# Mutating a nanobody against the bacterial addiction module toxin RelE

Target, RelE: MKRMQTVAETPTFARQVEKLLDEESKQELIEFLAENPLAGDEIPETGGVRKLRFAVPGRGKRGGARVIYYYLDDEIPLYALLIYPKNAKTDLTSDEKKAVRKLVRQLKEERKARK

Starting nanobody, numbered sequentially along the chain: EVQLLESGGGLVQAGDSLRLSCAASGRTSSIYAMGWFRQAPGKEREFVAAIIVSTDDTYYADSVKGRFTISRDNAKNTVYLQMNSLKPEDTAIYYCAADTGPDLLIFLDPEAYKYWGQGTQVTVSS

Predicted complex (target, then binder):
Amino acid sequence: MKRMQTVAETPTFARQVEKLLDEESKQELIEFLAENPLAGDEIPETGGVRKLRFAVPGRGKRGGARVIYYYLDDEIPLYALLIYPKNAKTDLTSDEKKAVRKLVRQLKEERKARK
Amino acid sequence: EVQLLESGGGLVQAGDSLRLSCAASGRTSSIYAMGWFRQAPGKEREFVAAIIVSTDDTYYADSVKGRFTISRDNAKNTVYLQMNSLKPEDTAIYYCAADTGPDLLIFLDPEAYKYWGQGTQVTVSS
């Protein structure tokens, strides 16, 4: 049995995912991230935040979701930050990147202080 | 409790400027962030701009960046939205919102804001 990464959800992600995915699909997403923390592409200028496309069963054609998450290593959880329908937006805005950079800096500082 | 009162809406022509105000009253020392949202007929309420009270860090939707400026008057518990180069697409009811929680992604989700004003109409004609 392979080791799975702990996944934590931000309050924003938790509200968004409840609107977009049923419980089975949410479980599939969480398990996928836990098993594959590096699968998403890094978003430039975010300090290591990644984007992943997740197919949503039963949605029309190309009805996927974009998942935004942060993974550093096994000393802190993988943080699921945002999820939104792919057709709603293509990329984070510059100010959304600014907000997630601030969160990432806090997480890195908290991890560093534990050493 | 926090109460929010917007003012400054109206009818203007494309290319004009308009300044919205949002005065906060009540337990204002607990406010973490204030922001502006807007809702056009038939659309969902969307983020416009936000400011973090303690740091004055500001955040904007891409559709308004460079045209709108959010600012705060420390002494009056008032937030302003200066709207320049207005377009017909900016026509909406503009809502002021405030939150007391330390969620750094607050400006991305209107459901995270606890307090809301009643809204002020902005109409931009061509």
């Amino acid at each position: 049995m392979k080791r799975m990464q702990t996944v934590a959800e931000t309050p924003t992600f938790a509200r968004q995912v409840e609107k977009l995915l049923d419980e089975e699909s949410k479980q599939e997403l969480i398990e996928f991230l836990a098993e594959n923390p590096l699968a998403g592409d890094e978003i430039p200028e975010t300090g290591g935040v990644r984007k992943l496309r997740f197919a949503v069963p039963g949605r029309g054609k190309r009805g996927g979701a974009r998942v935004i998450y942060y993974y550093l290593d096994d000393e802190i959880p993988l943080y699921a930050l945002l999820i939104y329908p792919k057709n709603a937006k293509t990329d984070l805005t510059s100010d959304e990147k600014k907000a997630v950079r601030k969160l990432v800096r806090q997480l890195k500082e908290e991890r560093k202080a534990r050493k | 409790e926090v109460q929010l009162l917007e003012s400054g809406g109206g009818l203007v022509q494309a290319g004009d400027s308009l300044r919205l105000s949002c005065a906060a009253s009540g337990r204002t020392s607990s406010i973490y962030a204030m922001g502006w949202f807007r809702q056009a007929p038939g659309k969902e309420r969307e983020f416009v701009a936000a400011i973090i009270v303690s740091t004055d860090d500001t955040y904007y939707a891409d559709s308004v960046k460079g045209r709108f400026t959010i600012s705060r008057d420390n002494a009056k518990n008032t937030v302003y939205l200066q709207m320049n180069s207005l377009k017909p697409e900016d026509t909406a009811i503009y809502y002021c919102a405030a939150d007391t929680g330390p969620d750094l992604l607050i400006f991305l989700d209107p459901e995270a804001y606890k307090y809301w004003g009643q809204g002020t109409q902005v109409t931009v004609s061509s």

All structures and binding outcomes here are computational predictions, and none has been measured.

## Phe107Tyr and Leu108Glu

What happens when the nanobody's CDR3 loop takes Phe107Tyr and Leu108Glu?

Computed binding goes down. In the starting design, Phe107 rests against RelE's Ala99 and Leu108 against its Glu96. The mutant cannot be placed reliably, but a glutamate beside Glu96 could be repelled, and tyrosine's hydroxyl may lack a partner.

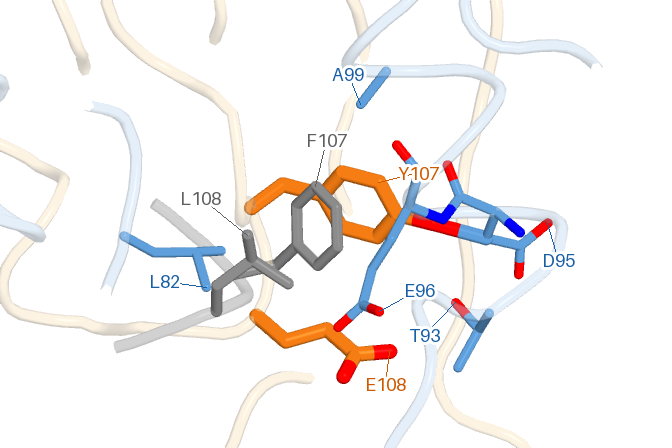
Phe107Tyr and Leu108Glu near RelE's Glu96 and Ala99, with old side chains gray, new ones orange and target residues blue. The close-ups each come from a single predicted structure, whose polar contacts are dashed; the description keeps to bonds found in a majority of the models.

## Tyr59Phe and Asp103Gly

How does the starting design respond to Tyr59Phe and Asp103Gly?

The modelled interaction gets weaker. Tyr59, in CDR2, lies against RelE's Asp95, Lys98 and Ala99, while Asp103, in CDR3, hydrogen-bonds to its Thr12. The new contacts are uncertain, though each mutation removes a polar group, and either loss could matter.

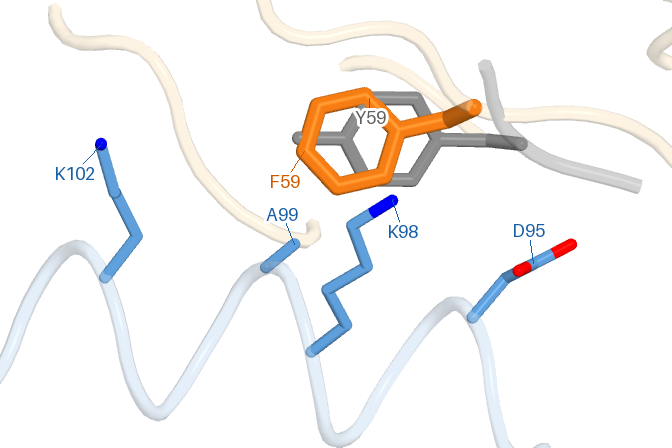
Tyr59Phe beside RelE's Asp95, Lys98 and Ala99.

## Asp57Leu and Leu108Ile

What do Asp57Leu in CDR2 and Leu108Ile in CDR3 do?

They are expected to hurt. Asp57 forms a salt bridge with the target's Lys102, which leucine cannot do. Isoleucine branches nearer the backbone than leucine and may fit differently against the target's Glu96, although there is no dependable model of this complex.

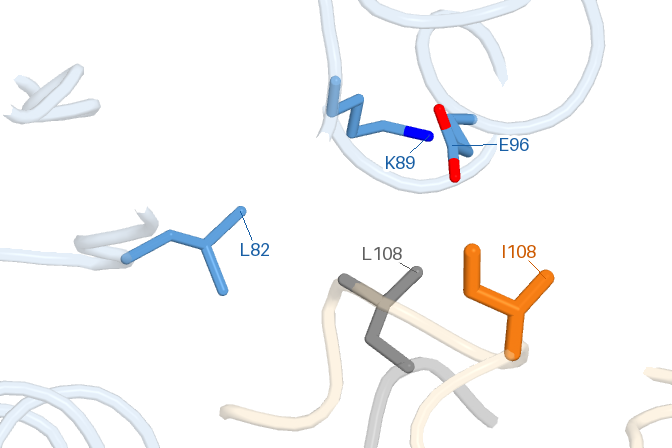
Leu108Ile with RelE's Leu82, Lys89 and Glu96.

## Gly101Ile and Glu111Asp

How do Gly101Ile and Glu111Asp, both in CDR3, compare with the start?

The mutant is a better predicted binder and becomes the running best. The shorter Asp111 keeps the salt bridge to RelE's Lys19 and now also packs against it, and the nanobody's Asp109 gains a bridge to the same lysine. Position 101 has no steady target contact before or after. Better charge pairing is a plausible cause, but the two mutations are not tested apart.

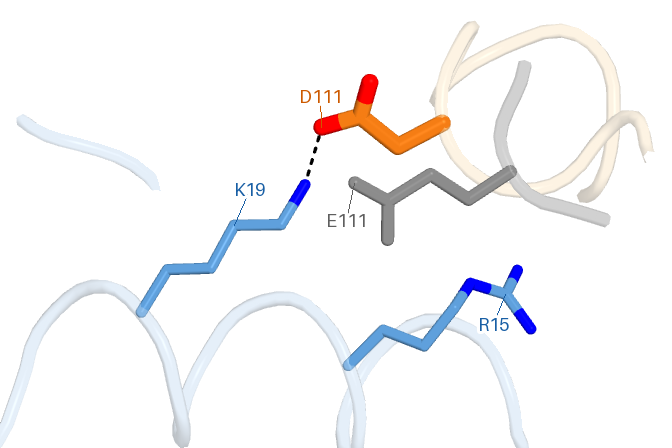
Glu111Asp near RelE's Arg15 and Lys19.

## Leu105Phe, Leu108Phe, Asp109Gly and Asp111Asn

With that pair carried forward, what follows from Leu105Phe, Leu108Phe, Asp109Gly and Asp111Asn in CDR3?

Computed binding drops sharply. In the running best, Leu105 sits among RelE's Thr12, Leu81, Leu82 and Ala99, and Leu108 meets its Leu82 and Glu96. Asp109 pairs with the target's Arg15 and Lys19, and Asp111 with Lys19. No clear binding mode emerges, so lost charges and crowding by the rings are both possible explanations.

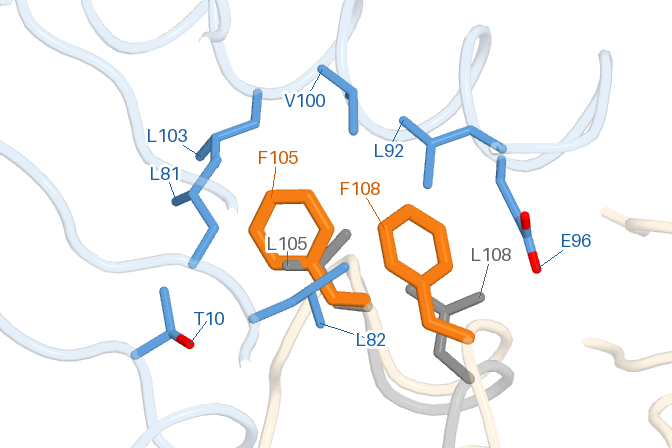
Leu105Phe and Leu108Phe near RelE's Leu81, Leu82 and Glu96.

## Leu105Ile and Phe107Leu

What comes of Leu105Ile and Phe107Leu, which keep both positions hydrophobic?

The result is a far poorer predicted binder. Leu105 occupies the patch around RelE's Leu81 and Leu82, and Phe107 covers its Glu96 and Ala99. Where the replacements sit is unclear, but the outcome suggests that shape matters as well as hydrophobicity.

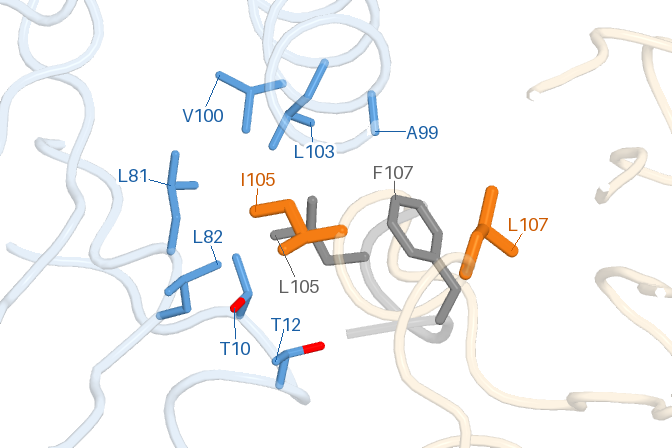
Leu105Ile and Phe107Leu near RelE's Leu81, Leu82 and Ala99.

## Asp57Asn, Ile106Val, Phe107Val and Leu108Phe

How does a mutant with Asp57Asn, Ile106Val, Phe107Val and Leu108Phe fare?

Its modelled interaction is much weaker. Asn57 lacks the charge that paired with the target's Lys102, and Val107 lacks the ring that covered its Glu96 and Ala99. Ile106, in CDR3, only grazed RelE's Thr12, while Leu108 touched its Leu82 and Glu96. With the new geometry unresolved, no single mutation can be blamed.

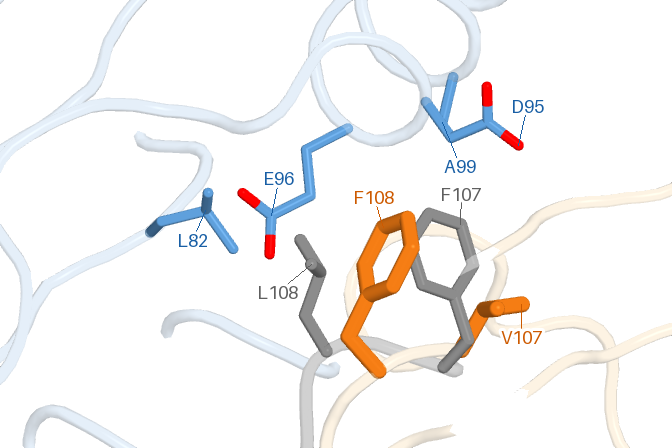
Leu108Phe and Phe107Val laid onto the earlier design's pose, near RelE's Leu82, Glu96 and Ala99.

## Tyr59Asp and Leu105Val

What is the effect of Tyr59Asp with Leu105Val?

This pair is expected to hurt badly. Tyr59's ring gives way to a short acid that RelE's Asp95 may repel, and valine may not reach as far as leucine toward its Leu81 and Leu82. Both are inferences, since the mutant finds no convincing position on the target.

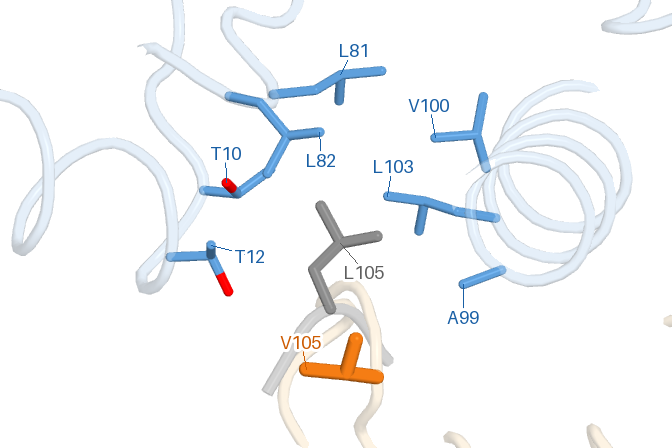
Leu105Val among RelE's Thr12, Leu81, Leu82 and Ala99.

## Tyr59Phe and Leu105Glu

And if the same positions take Tyr59Phe and Leu105Glu?

Computed binding falls steeply. Phe59 keeps a ring that could still meet the target's Asp95, Lys98 and Ala99, whereas Glu105 would bring a charge into a largely nonpolar patch. Burying a charge is usually costly, though the predicted structure is too uncertain to confirm this.

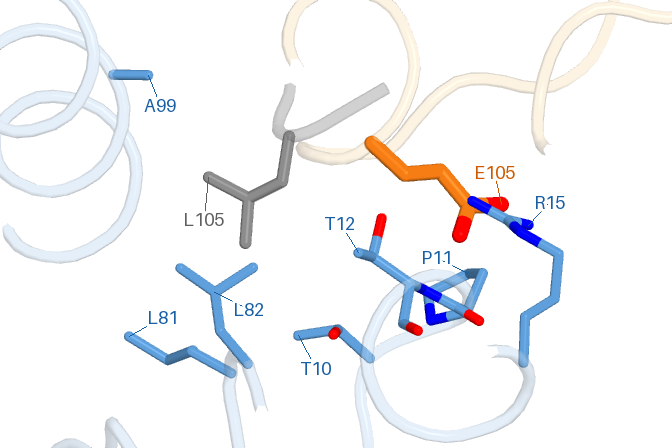
Leu105Glu overlaid on the earlier design's pose, near RelE's Thr12, Leu81 and Leu82.

## Phe107Leu and Asp109Gly

Where do Phe107Leu and Asp109Gly leave the nanobody?

It becomes a poorer predicted binder. Phe107 packed against RelE's Glu96 and Ala99, but Leu107 only brushes them and Asp95. Gly109 gives up the salt bridges to the target's Arg15 and Lys19. Nearby, the nanobody's Asp103 loses its bridge to Arg15, and its Leu105 leaves Ala99. New backbone hydrogen bonds from the nanobody's Asp111 and Ala112 to Arg15 apparently do not compensate.

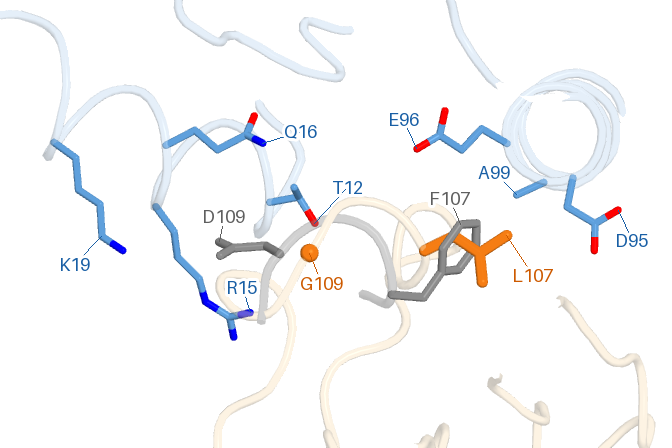
Phe107Leu and Asp109Gly with RelE's Arg15, Lys19, Glu96 and Ala99.

## Asp103Tyr and Ala112Gln

How do the larger CDR3 side chains of Asp103Tyr and Ala112Gln perform?

The modelled interaction gets far weaker. Asp103 touches RelE's Pro11, hydrogen-bonds to the side chain and backbone of its Thr12, and pairs with its Arg15, against which Ala112 also rests. Extra bulk may disrupt this network, but the mutant's own contacts cannot be assigned.

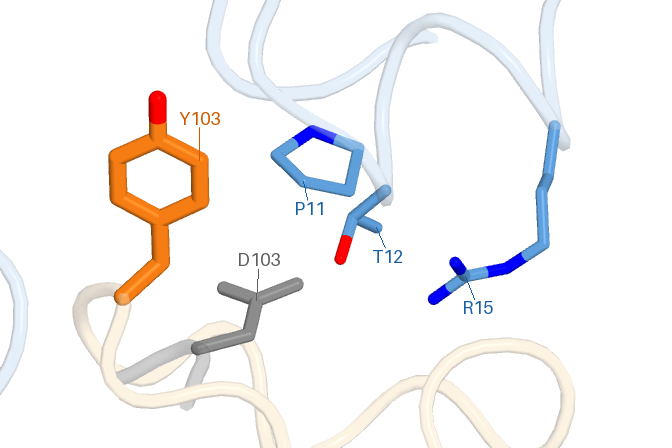
Asp103Tyr beside RelE's Pro11, Thr12 and Arg15.

## Asp57Asn and Tyr59Leu

What about Asp57Asn and Tyr59Leu, both in CDR2?

Computed binding goes down a long way. The model offers no trustworthy arrangement, but losing the salt bridge to RelE's Lys102, the flat ring against its Asp95, Lys98 and Ala99, or both, could loosen the hold on that helix.

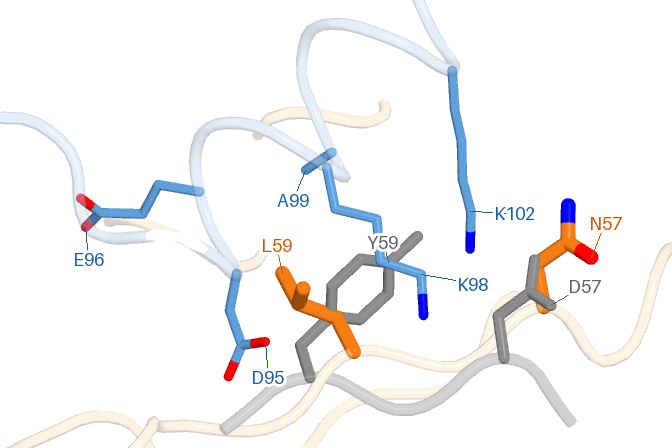
Tyr59Leu and Asp57Asn near RelE's Asp95, Lys98, Ala99 and Lys102.

## Ile106Gly and Leu108Phe

What results from combining Ile106Gly and Leu108Phe?

The modelled interaction gets much stronger, making this the running best. Ile106 scarcely reached RelE's Thr12, whereas Gly106 makes a backbone hydrogen bond to it, perhaps because glycine lets the loop bend more freely. Phe108 meets the target's Leu82 and Glu96, as leucine did. The nanobody's Leu104 trades contact with RelE's Leu103 for Ala99, while its Asp103 loses the Arg15 bridge and its Leu105 leaves Thr12.

Leu108Phe also appears in two much poorer predicted binders, so the accompanying mutations seem to matter, and its own contribution remains unknown.

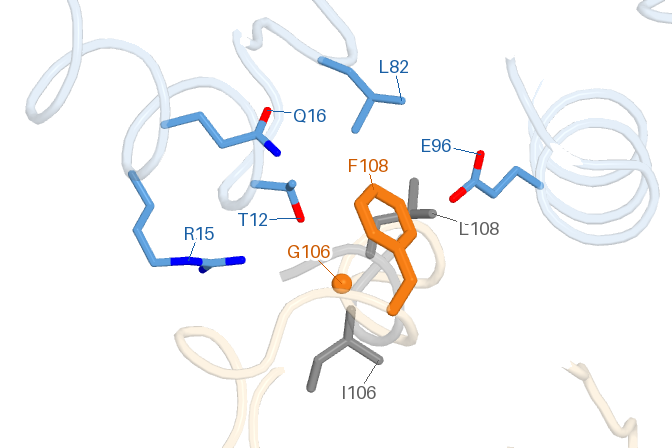
Leu108Phe and Ile106Gly near RelE's Thr12, Leu82 and Glu96.

## Asp103Arg and Asp109Asn

On this new background, what do Asp103Arg and Asp109Asn bring?

They give a far poorer predicted binder. Asp103 hydrogen-bonded to RelE's Thr12, but Arg103 puts a positive charge close to its Arg15. Asn109 loses the salt bridge to that arginine and has no steady contact. The nanobody shifts, its Leu104 moving onto the target's Leu81 and Leu82 as its Leu105 loses Leu81. This suggests that the area around Arg15 prefers acidic partners.

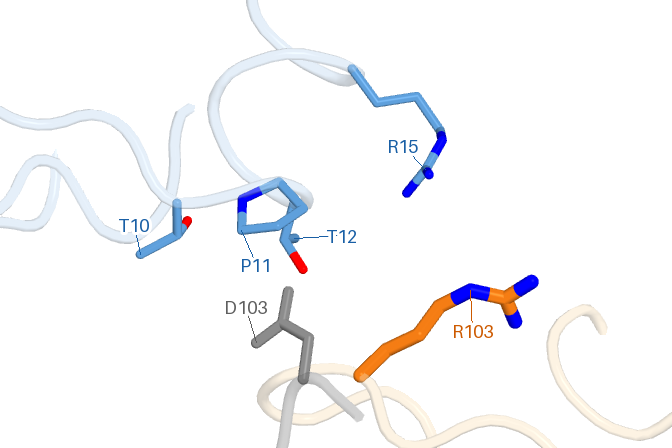
Asp103Arg beside RelE's Pro11, Thr12 and Arg15.

## Thr28Ile, Thr55Asp, Leu104Val and Pro110Leu

How does the running best respond to Thr28Ile, Thr55Asp, Leu104Val and Pro110Leu?

Computed binding goes up, and all four are kept. In CDR2, Thr55 had no steady contact, but Asp55 forms a salt bridge with RelE's Lys102, and neighbouring Asp57 gains one with RelE's Lys98. In CDR3, Val104 touches the target's Ala99 and Leu103, where leucine touched Ala99 and Lys102.

The nanobody's Leu105 exchanges RelE's Leu81 and Ala99 for Glu96, and its Phe108 gains RelE's Asp95. Positions 28 in CDR1 and 110 in CDR3 make no lasting contact before or after. The added charge pairing may explain the gain, though it is not tested alone.

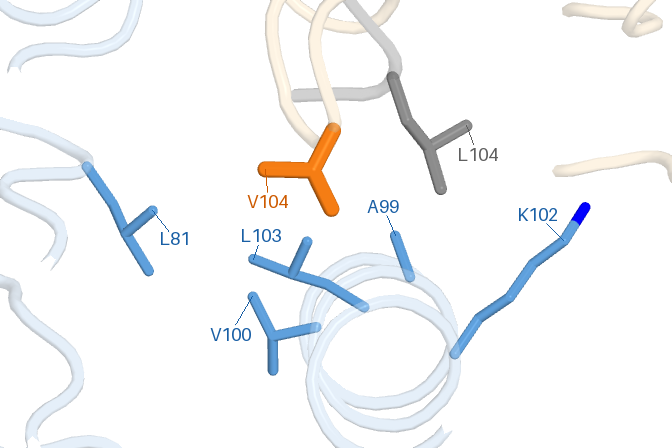
Leu104Val near RelE's Ala99, Lys102 and Leu103.

## Which design comes out best?

The last mutant is the best overall and a far better predicted binder than the start, with a confidently modelled interface. It carries Thr28Ile, Thr55Asp, Gly101Ile, Leu104Val, Ile106Gly, Leu108Phe, Pro110Leu and Glu111Asp.

Final nanobody: EVQLLESGGGLVQAGDSLRLSCAASGRISSIYAMGWFRQAPGKEREFVAAIIVSDDDTYYADSVKGRFTISRDNAKNTVYLQMNSLKPEDTAIYYCAADTIPDVLGFFDLDAYKYWGQGTQVTVSS

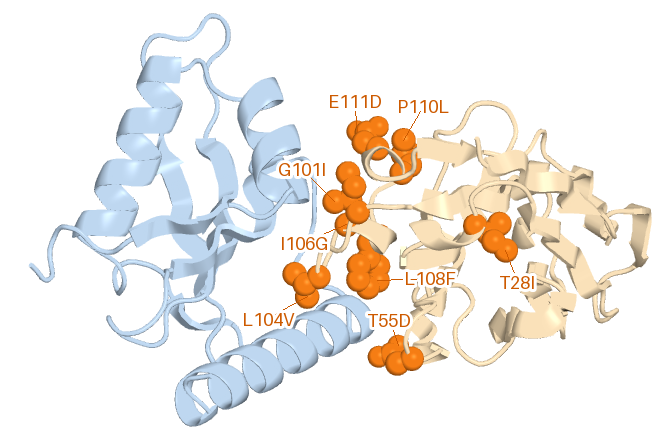
The final complex, with RelE pale blue, the nanobody pale orange and side chains that differ from the start as orange spheres.

## What does RelE want from a binder?

The predictions favor a hydrophobic centre flanked by acids, although every mutant combines mutations, so individual preferences are inferred.

In CDR2, they favor aspartates at 55 and 57 facing RelE's Lys102 and Lys98, and tyrosine at 59 along the same helix. The nanobody's Thr58 and Tyr60 add backbone hydrogen bonds there, and its framework Lys65 pairs with RelE's Asp95.

In CDR3, they favor aspartates at 103, 109 and 111 for the target's Thr12, Arg15 and Lys19, respectively. Between them, Val104, Leu105 and Phe108 supply nonpolar packing around RelE's Leu82, Glu96 and Ala99, with flexible glycine at 106. Phe107 also seems worth keeping: it is not among the final design's main contacts, but every mutant replacing it is a poorer predicted binder.

The predictions argue against neutralizing or reversing the acids, putting charge at 105 or 108, and replacing Tyr59 or Leu105, even with similar side chains.